User: The target is the metal-sulfur cluster assembly factor from Dehalococcoidia bacterium.

Target sequence: MEEITKEELVEVIRAQLQDVYDPEFGFNIIELGLVYDIQVNDGVAEITMTFTTPFCPYGPALIEQTRLKVLEIPEITDVKVNITFDPPWDPRVHASEDVKLLLGMTGITSLLAGGGEDLD

Starting nanobody, numbered sequentially along the chain: QVQLVETGGGLVQTGGSLRLSCKASGRDFILIFMGWFRQAPGKERDFVAKILILTSKTTYADSVKGRFTISRDNASNMVYLLMNNLKPEDTAVYYCAALAKDRNPGPRRPYSDYWGQGTQVTVSS

Predicted complex (target, then binder):
Amino acid sequence: MEEITKEELVEVIRAQLQDVYDPEFGFNIIELGLVYDIQVNDGVAEITMTFTTPFCPYGPALIEQTRLKVLEIPEITDVKVNITFDPPWDPRVHASEDVKLLLGMTGITSLLAGGGEDLD
Amino acid sequence: QVQLVETGGGLVQTGGSLRLSCKASGRDFILIFMGWFRQAPGKERDFVAKILILTSKTTYADSVKGRFTISRDNASNMVYLLMNNLKPEDTAVYYCAALAKDRNPGPRRPYSDYWGQGTQVTVSS
Repeated sequence: MEEITKEELVEVIRAQLQDVYDPEFGFNIIELGLVYDIQVNDGVAEITMTFTTPFCPYGPALIEQTRLKVLEIPEITDVKVNITFDPPWDPRVHASEDVKLLLGMTGITSLLAGGGEDLD
Repeated sequence: QVQLVETGGGLVQTGGSLRLSCKASGRDFILIFMGWFRQAPGKERDFVAKILILTSKTTYADSVKGRFTISRDNASNMVYLLMNNLKPEDTAVYYCAALAKDRNPGPRRPYSDYWGQGTQVTVSS
């Protein structure tokens, strides 16, 4: 507990990112499965993430919120955010079990599922 | 604010086994990892084992590898330390420890160490 390892610091970053919310769905970017990779080298965090849609009007704001949240960690001196759409975001694969359950219970699955079956 | 409560300590003979449990409770926290440390009389507190919460990856001190197993319940904030083939040199106060993110940290860093009160393990000859 006295010295934090690189692997542990990655998990601290992941925990911090649970405070970053996607404005369209109201879930955080971790539980939505929008964060694909986290790397830390010499105090520089590199976050690879995506958006729920390629035309997200909040994209730049979401990137900045991600960067600022990770910079709250004293061991982090710089943050680079890489946006990718490969693989395409698929909530049935990427989202947490709790989010999948809530999406099915609210009836918004059709908005998220590109190739999923209709629940009605 | 995380509270850690250990159970399962006691007296056991050399070669015996004990299982320690630790429950994390509180509000507005995210567990990052949990683990066990021990402190023998007149010694510094030593690392024993830890487990990362998300991945369940485990790490052990060399002195306990092959004898001790750390595990957790995936559905709860419970961590266990199964101690087999106990030796007199394992005698110590065992502390549960956690690293957790505080969702409302105020002026301090966004994550902190938390410690339990300790439970005595005594291994007799």

Model: All structures and binding outcomes here are computer predictions, not measurements.

User: The first trial is Y111→H, in the binder's CDR3. How does it fare?

Model: It ranks lower than the starting design, which stays. Y111 rests against the target's I4 and V12 and hydrogen bonds to E75, whereas the histidine variant has no reliable pose. The smaller, more polar ring probably cannot both cover that hydrophobic patch and reach the glutamate.

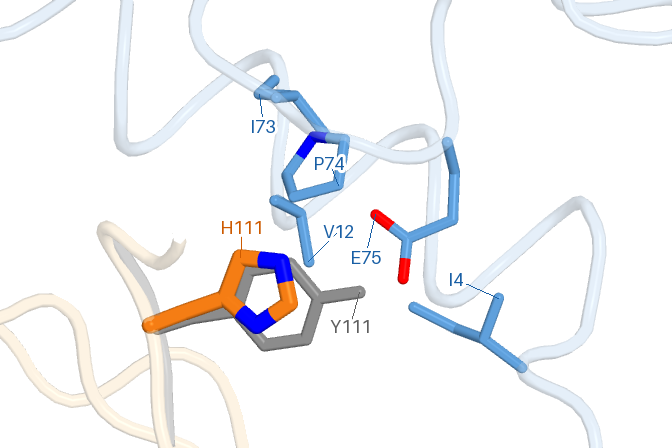
Y111→H near target I4, V12 and E75, with the old side chain gray, the new one orange and target residues blue. Only one of the repeated predictions is pictured each time, with dashes for its possible hydrogen bonds; the discussion ignores those that don't recur across predictions.

User: What about A97→G, also in CDR3?

Model: The ranking is about level, so alanine stays. Glycine gives up the methyl group that touches the target's M1, suggesting that this contact contributes little.

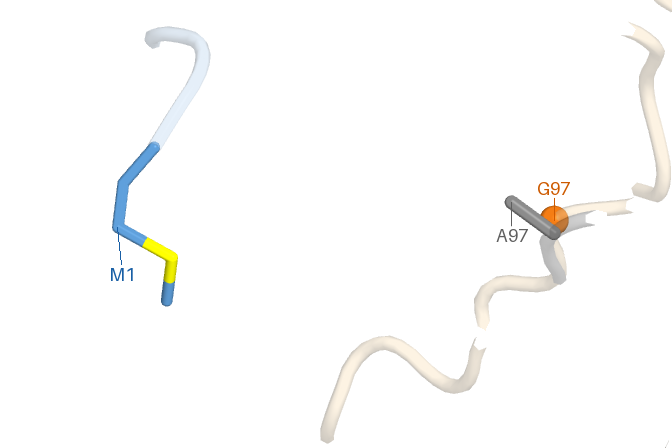
A97→G beside target M1.

User: And R103→Y, in the same loop?

Model: The modelled interface improves, making this the best design so far. Arginine forms a salt bridge with the target's D19, while tyrosine hydrogen bonds to that aspartate and lies against it. The closer fit may outweigh the lost charge pairing.

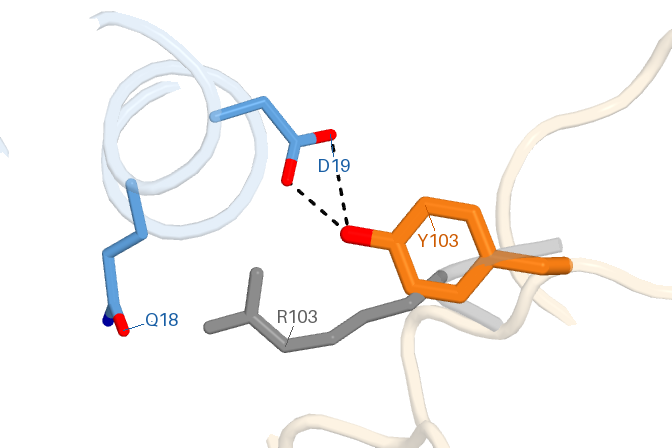
R103→Y with target Q18 and D19.

User: What does L52→Y do in CDR2?

Model: It ranks far lower and is dropped. Leucine sits against E11 on the target's helix, and with tyrosine the binder cannot be placed with any certainty. The larger ring may be hard to accommodate in this design.

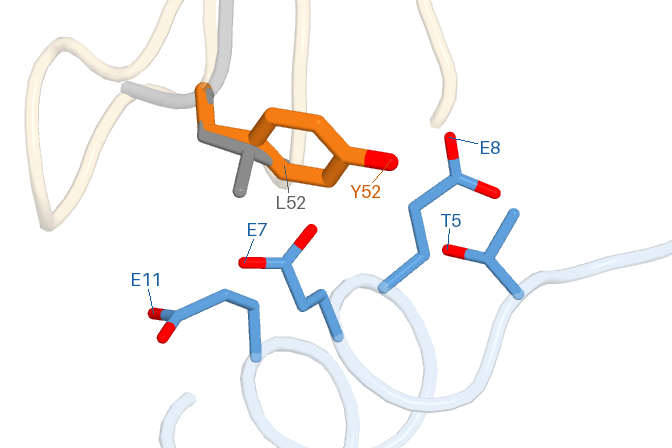
L52→Y laid onto the earlier design's pose, near target E7, E8 and E11.

User: Next is K57→R/Y111→V, spanning CDR2 and CDR3.

Model: The modelled interface deteriorates sharply, and neither mutation is kept. K57 forms a salt bridge with the target's E7, and Y111 spans its I4, V12 and E75. The variant has no dependable pose. Arginine preserves the charge while valine loses both ring and hydroxyl, so valine is the likelier cause, though the pair does not isolate it.

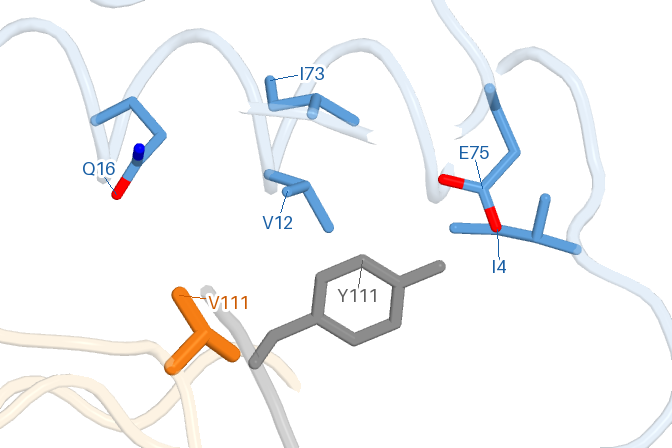
Y111→V among target I4, V12 and E75.

User: How about I32→R/K101→L, in CDR1 and CDR3?

Model: This pair ranks much lower and is discarded. I32 lies against the target's E11 and V12, while K101 touches A15, hydrogen bonds to Q16 and pairs with D19. No clear binding arrangement emerges for the variant. Placing a charge beside the target's V12 could hurt, as could removing the one facing D19.

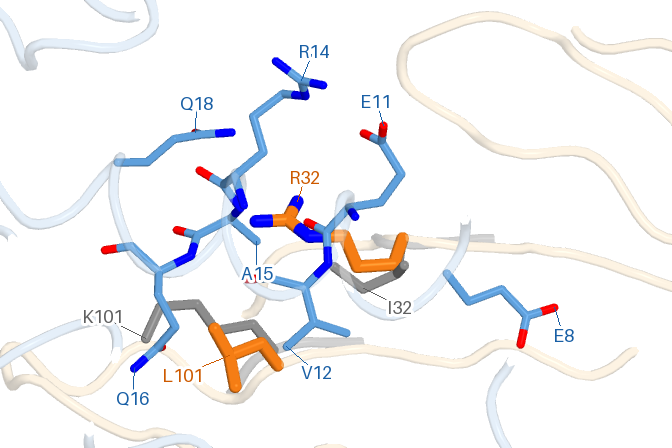
I32→R/K101→L laid onto the earlier design's pose, near target E11, V12, A15 and Q16.

User: And I30→N/G106→P, in those same two loops?

Model: It ranks far lower, so both revert. I30 touches the target's A15 and Q18, but asparagine holds no lasting contact, and the binder's D113 and W115 also lose the target's M1. Position 106 makes no regular contact either way, although proline could reshape CDR3. Either mutation might be responsible.

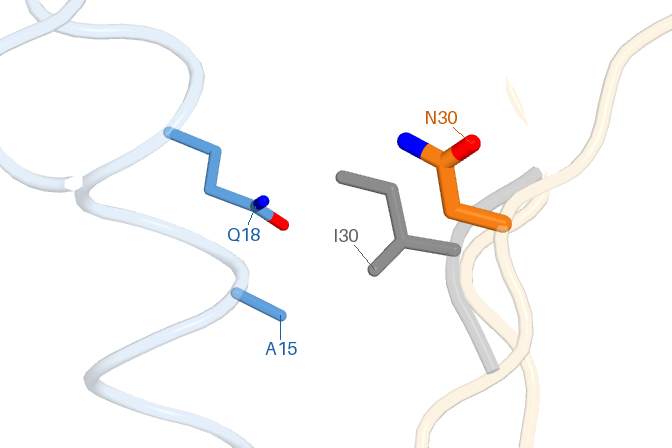
I30→N near target A15 and Q18.

User: What happens with L31→P/D113→Y, again in CDR1 and CDR3?

Model: It ranks higher and becomes the best design so far. D113 touches the target's M1, whereas Y113 lies against E8 and hydrogen bonds to it. A neutral donor plausibly suits this acidic surface better than a carboxylate. Position 31 has no stable contact before or after, but proline may adjust CDR1, so neither mutation gets sole credit.

Elsewhere, the binder's I32 gains the target's A15, and F33 gains E7 and E11. Its I30 lets go of A15 and Q18, and K50 loses its salt bridge to E8.

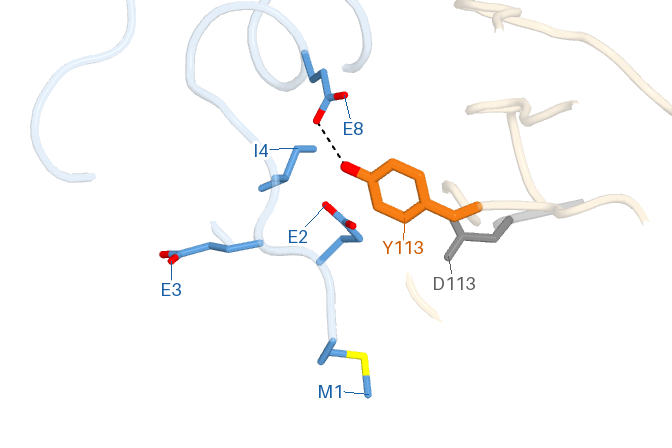
D113→Y with target M1, I4 and E8.

User: What about Y111→W/Y113→F, both in CDR3?

Model: The modelled interface deteriorates greatly, and both tyrosines stay. Their hydroxyls bond to the target's E75 and E8 respectively. The variant lacks both groups, adds bulk at 111 and has no trustworthy pose. Aromatic character alone seems insufficient for at least one of these sites.

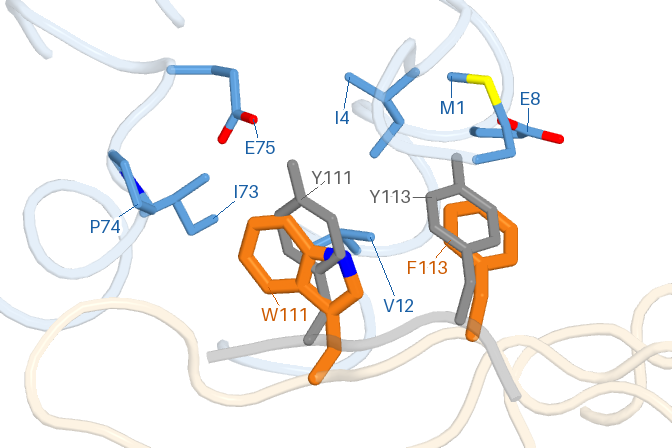
Y111→W/Y113→F near target I4, E8, V12 and E75.

User: How does I32→V/Y111→F compare?

Model: It ranks well below the best design so far and is set aside. Valine trims the CDR1 side chain covering the target's E11, V12 and A15, and phenylalanine removes the hydroxyl that bonds to E75. Small as these changes are, the pose becomes uncertain, and their effects cannot be separated.

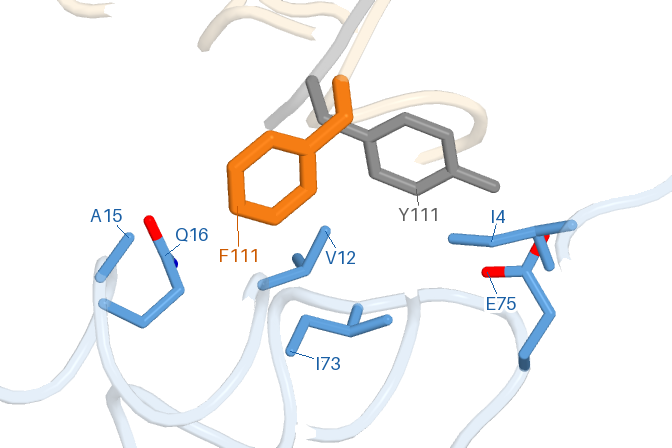
Y111→F laid onto the earlier design's pose, near target I4, V12 and E75.

User: Next is F33→Y/Y103→I, in CDR1 and CDR3.

Model: The ranking hardly moves, and the pair is not adopted. F33 touches the target's E7, E8 and E11, while Y33 touches only E8 but adds a hydrogen bond to it. Isoleucine at 103 loses the bond to the target's D19. A gain may offset a loss, or both may be minor.

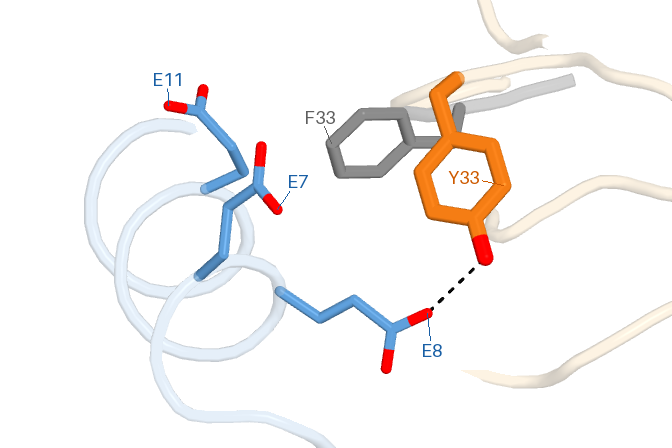
F33→Y facing target E7, E8 and E11.

User: What does T55→Q do in CDR2?

Model: The design ranks lower, so threonine stays. T55 has no persistent contact here, whereas glutamine reaches the target's E11 and R14 and hydrogen bonds to E11. The binder's L54 also gains A15 and Q18, but F33 loses E7 and E11, and P110 loses E72. The new contacts may come at the expense of the fit elsewhere.

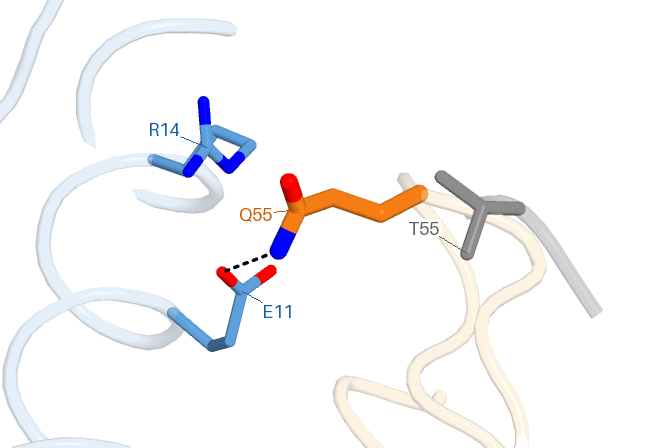
T55→Q beside target E11 and R14.

User: And K50→R, in the same loop?

Model: The modelled interface deteriorates, and lysine is retained. At this stage K50 forms a salt bridge with the target's E7. Arginine pairs with both E7 and E8, while the binder's F33 loses touch with E7. The bulkier group may disturb that ring, but the contacts do not clearly explain the result.

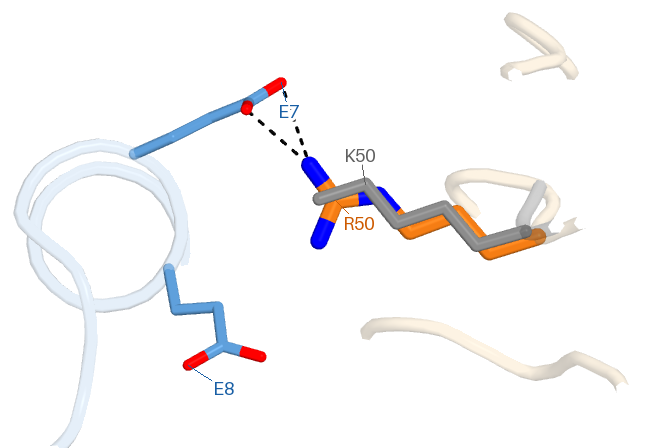
K50→R with target E7 and E8.

User: How about R109→V, in CDR3?

Model: This trial ranks lower and is not carried forward. Valine still touches the target's P74 but cannot replace arginine's salt bridge with E75. Charge pairing therefore appears to matter at this target loop.

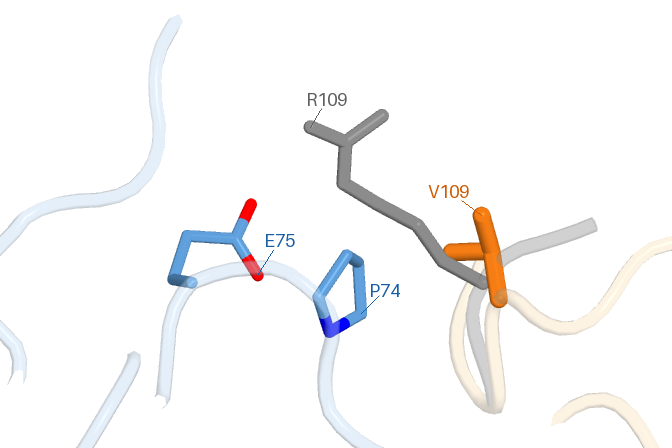
R109→V beside target P74 and E75.

User: What about L54→F/Y111→R, in CDR2 and CDR3?

Model: The pair ranks far lower and is dropped. L54 only grazes the target's R14 and Q18, while Y111 covers its I4, V12 and E75. The variant's placement is unresolved. Arginine could in principle pair with E75 but probably suits the hydrophobic patch poorly, and the larger residue at 54 may also contribute.

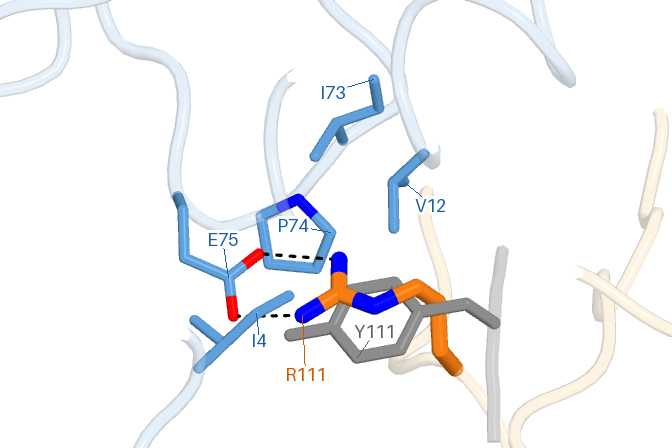
Y111→R near target I4, V12 and E75.

User: What happens with L52→Y/T58→I, both in CDR2?

Model: The modelled interface improves, giving a new best design so far. Where leucine touches only the target's E11, tyrosine lies along E7, E8 and E11 and hydrogen bonds to E7. Neither residue at 58 makes a lasting contact. The binder's K50 switches from E7 to E8, L54 gains A15 and Q18, and F33 gives up E7 and E11.

L52→Y alone ranks far lower in the fourth trial, so its effect seems to depend on context. T58→I, the intervening L31→P/D113→Y, or both may let the ring fit.

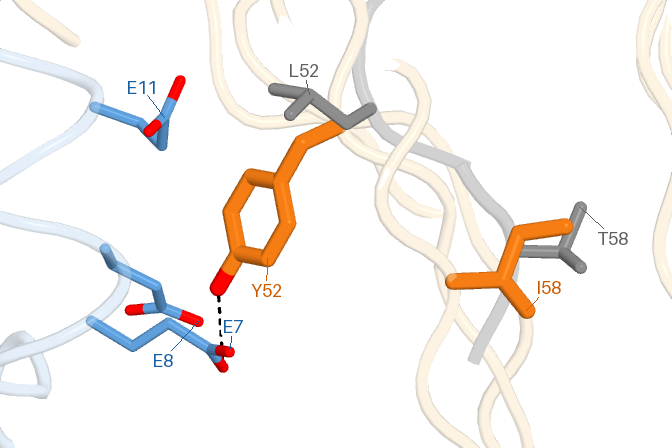
L52→Y/T58→I with target E7, E8 and E11.

User: And F33→Y/R108→G, in CDR1 and CDR3?

Model: It ranks much lower, and neither mutation is kept. Y33 preserves phenylalanine's contact with the target's E8 and adds a hydrogen bond. R108 has no regular contact, and glycine only brushes the target's E72 and P74, yet the binder's Y103 loses its bond to D19. Glycine may loosen CDR3, though this trial does not isolate it.

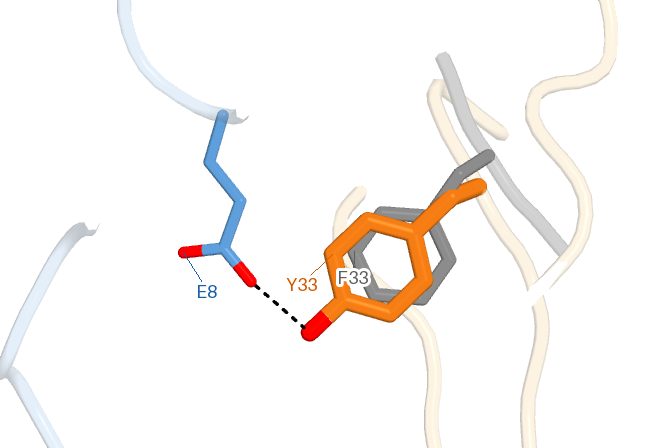
F33→Y beside target E8.

User: Which design is best overall, and what does this target want from a binder?

Model: The best carries L31→P/L52→Y/T58→I/R103→Y/D113→Y and ranks far higher than the start.

Its sequence is: QVQLVETGGGLVQTGGSLRLSCKASGRDFIPIFMGWFRQAPGKERDFVAKIYILTSKITYADSVKGRFTISRDNASNMVYLLMNNLKPEDTAVYYCAALAKDYNPGPRRPYSYYWGQGTQVTVSS

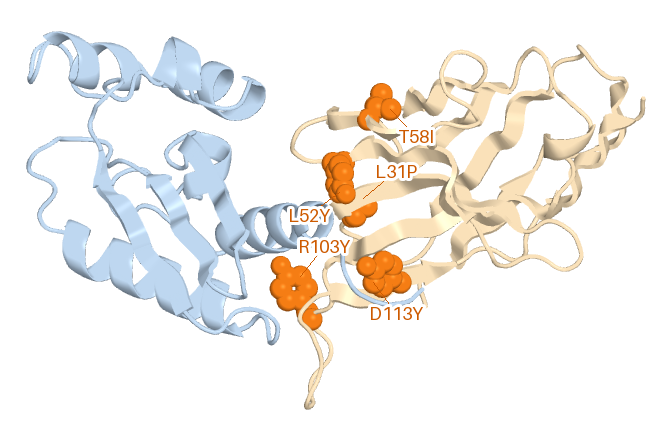
The final complex, with the target pale blue, the binder pale orange and side chains that differ from the start as orange spheres.

The predictions favor meeting this acidic surface with tyrosines and well-placed positive charges. The binder's Y52, Y103, Y111 and Y113 hydrogen bond to the target's E7, D19, E75 and E8 respectively. Its K50, K57, K101 and R109 form salt bridges with E8, E7, D19 and E75. Hydrophobic side chains complete the fit: the binder's I32, F33 and L54 line the target helix, P110 meets Q16 and I73, and framework F37 and W115 touch M1.

Tyrosine looks especially suited to 111, where it also covers the target's I4 and V12. Every variant replacing it ranks lower, although only histidine is tried alone. The predictions also disfavor valine in place of the charge at 109, arginine at 50 and glutamine at 55, even though the latter two add polar contacts. They reward a new contact only when it appears to agree with the surrounding fit.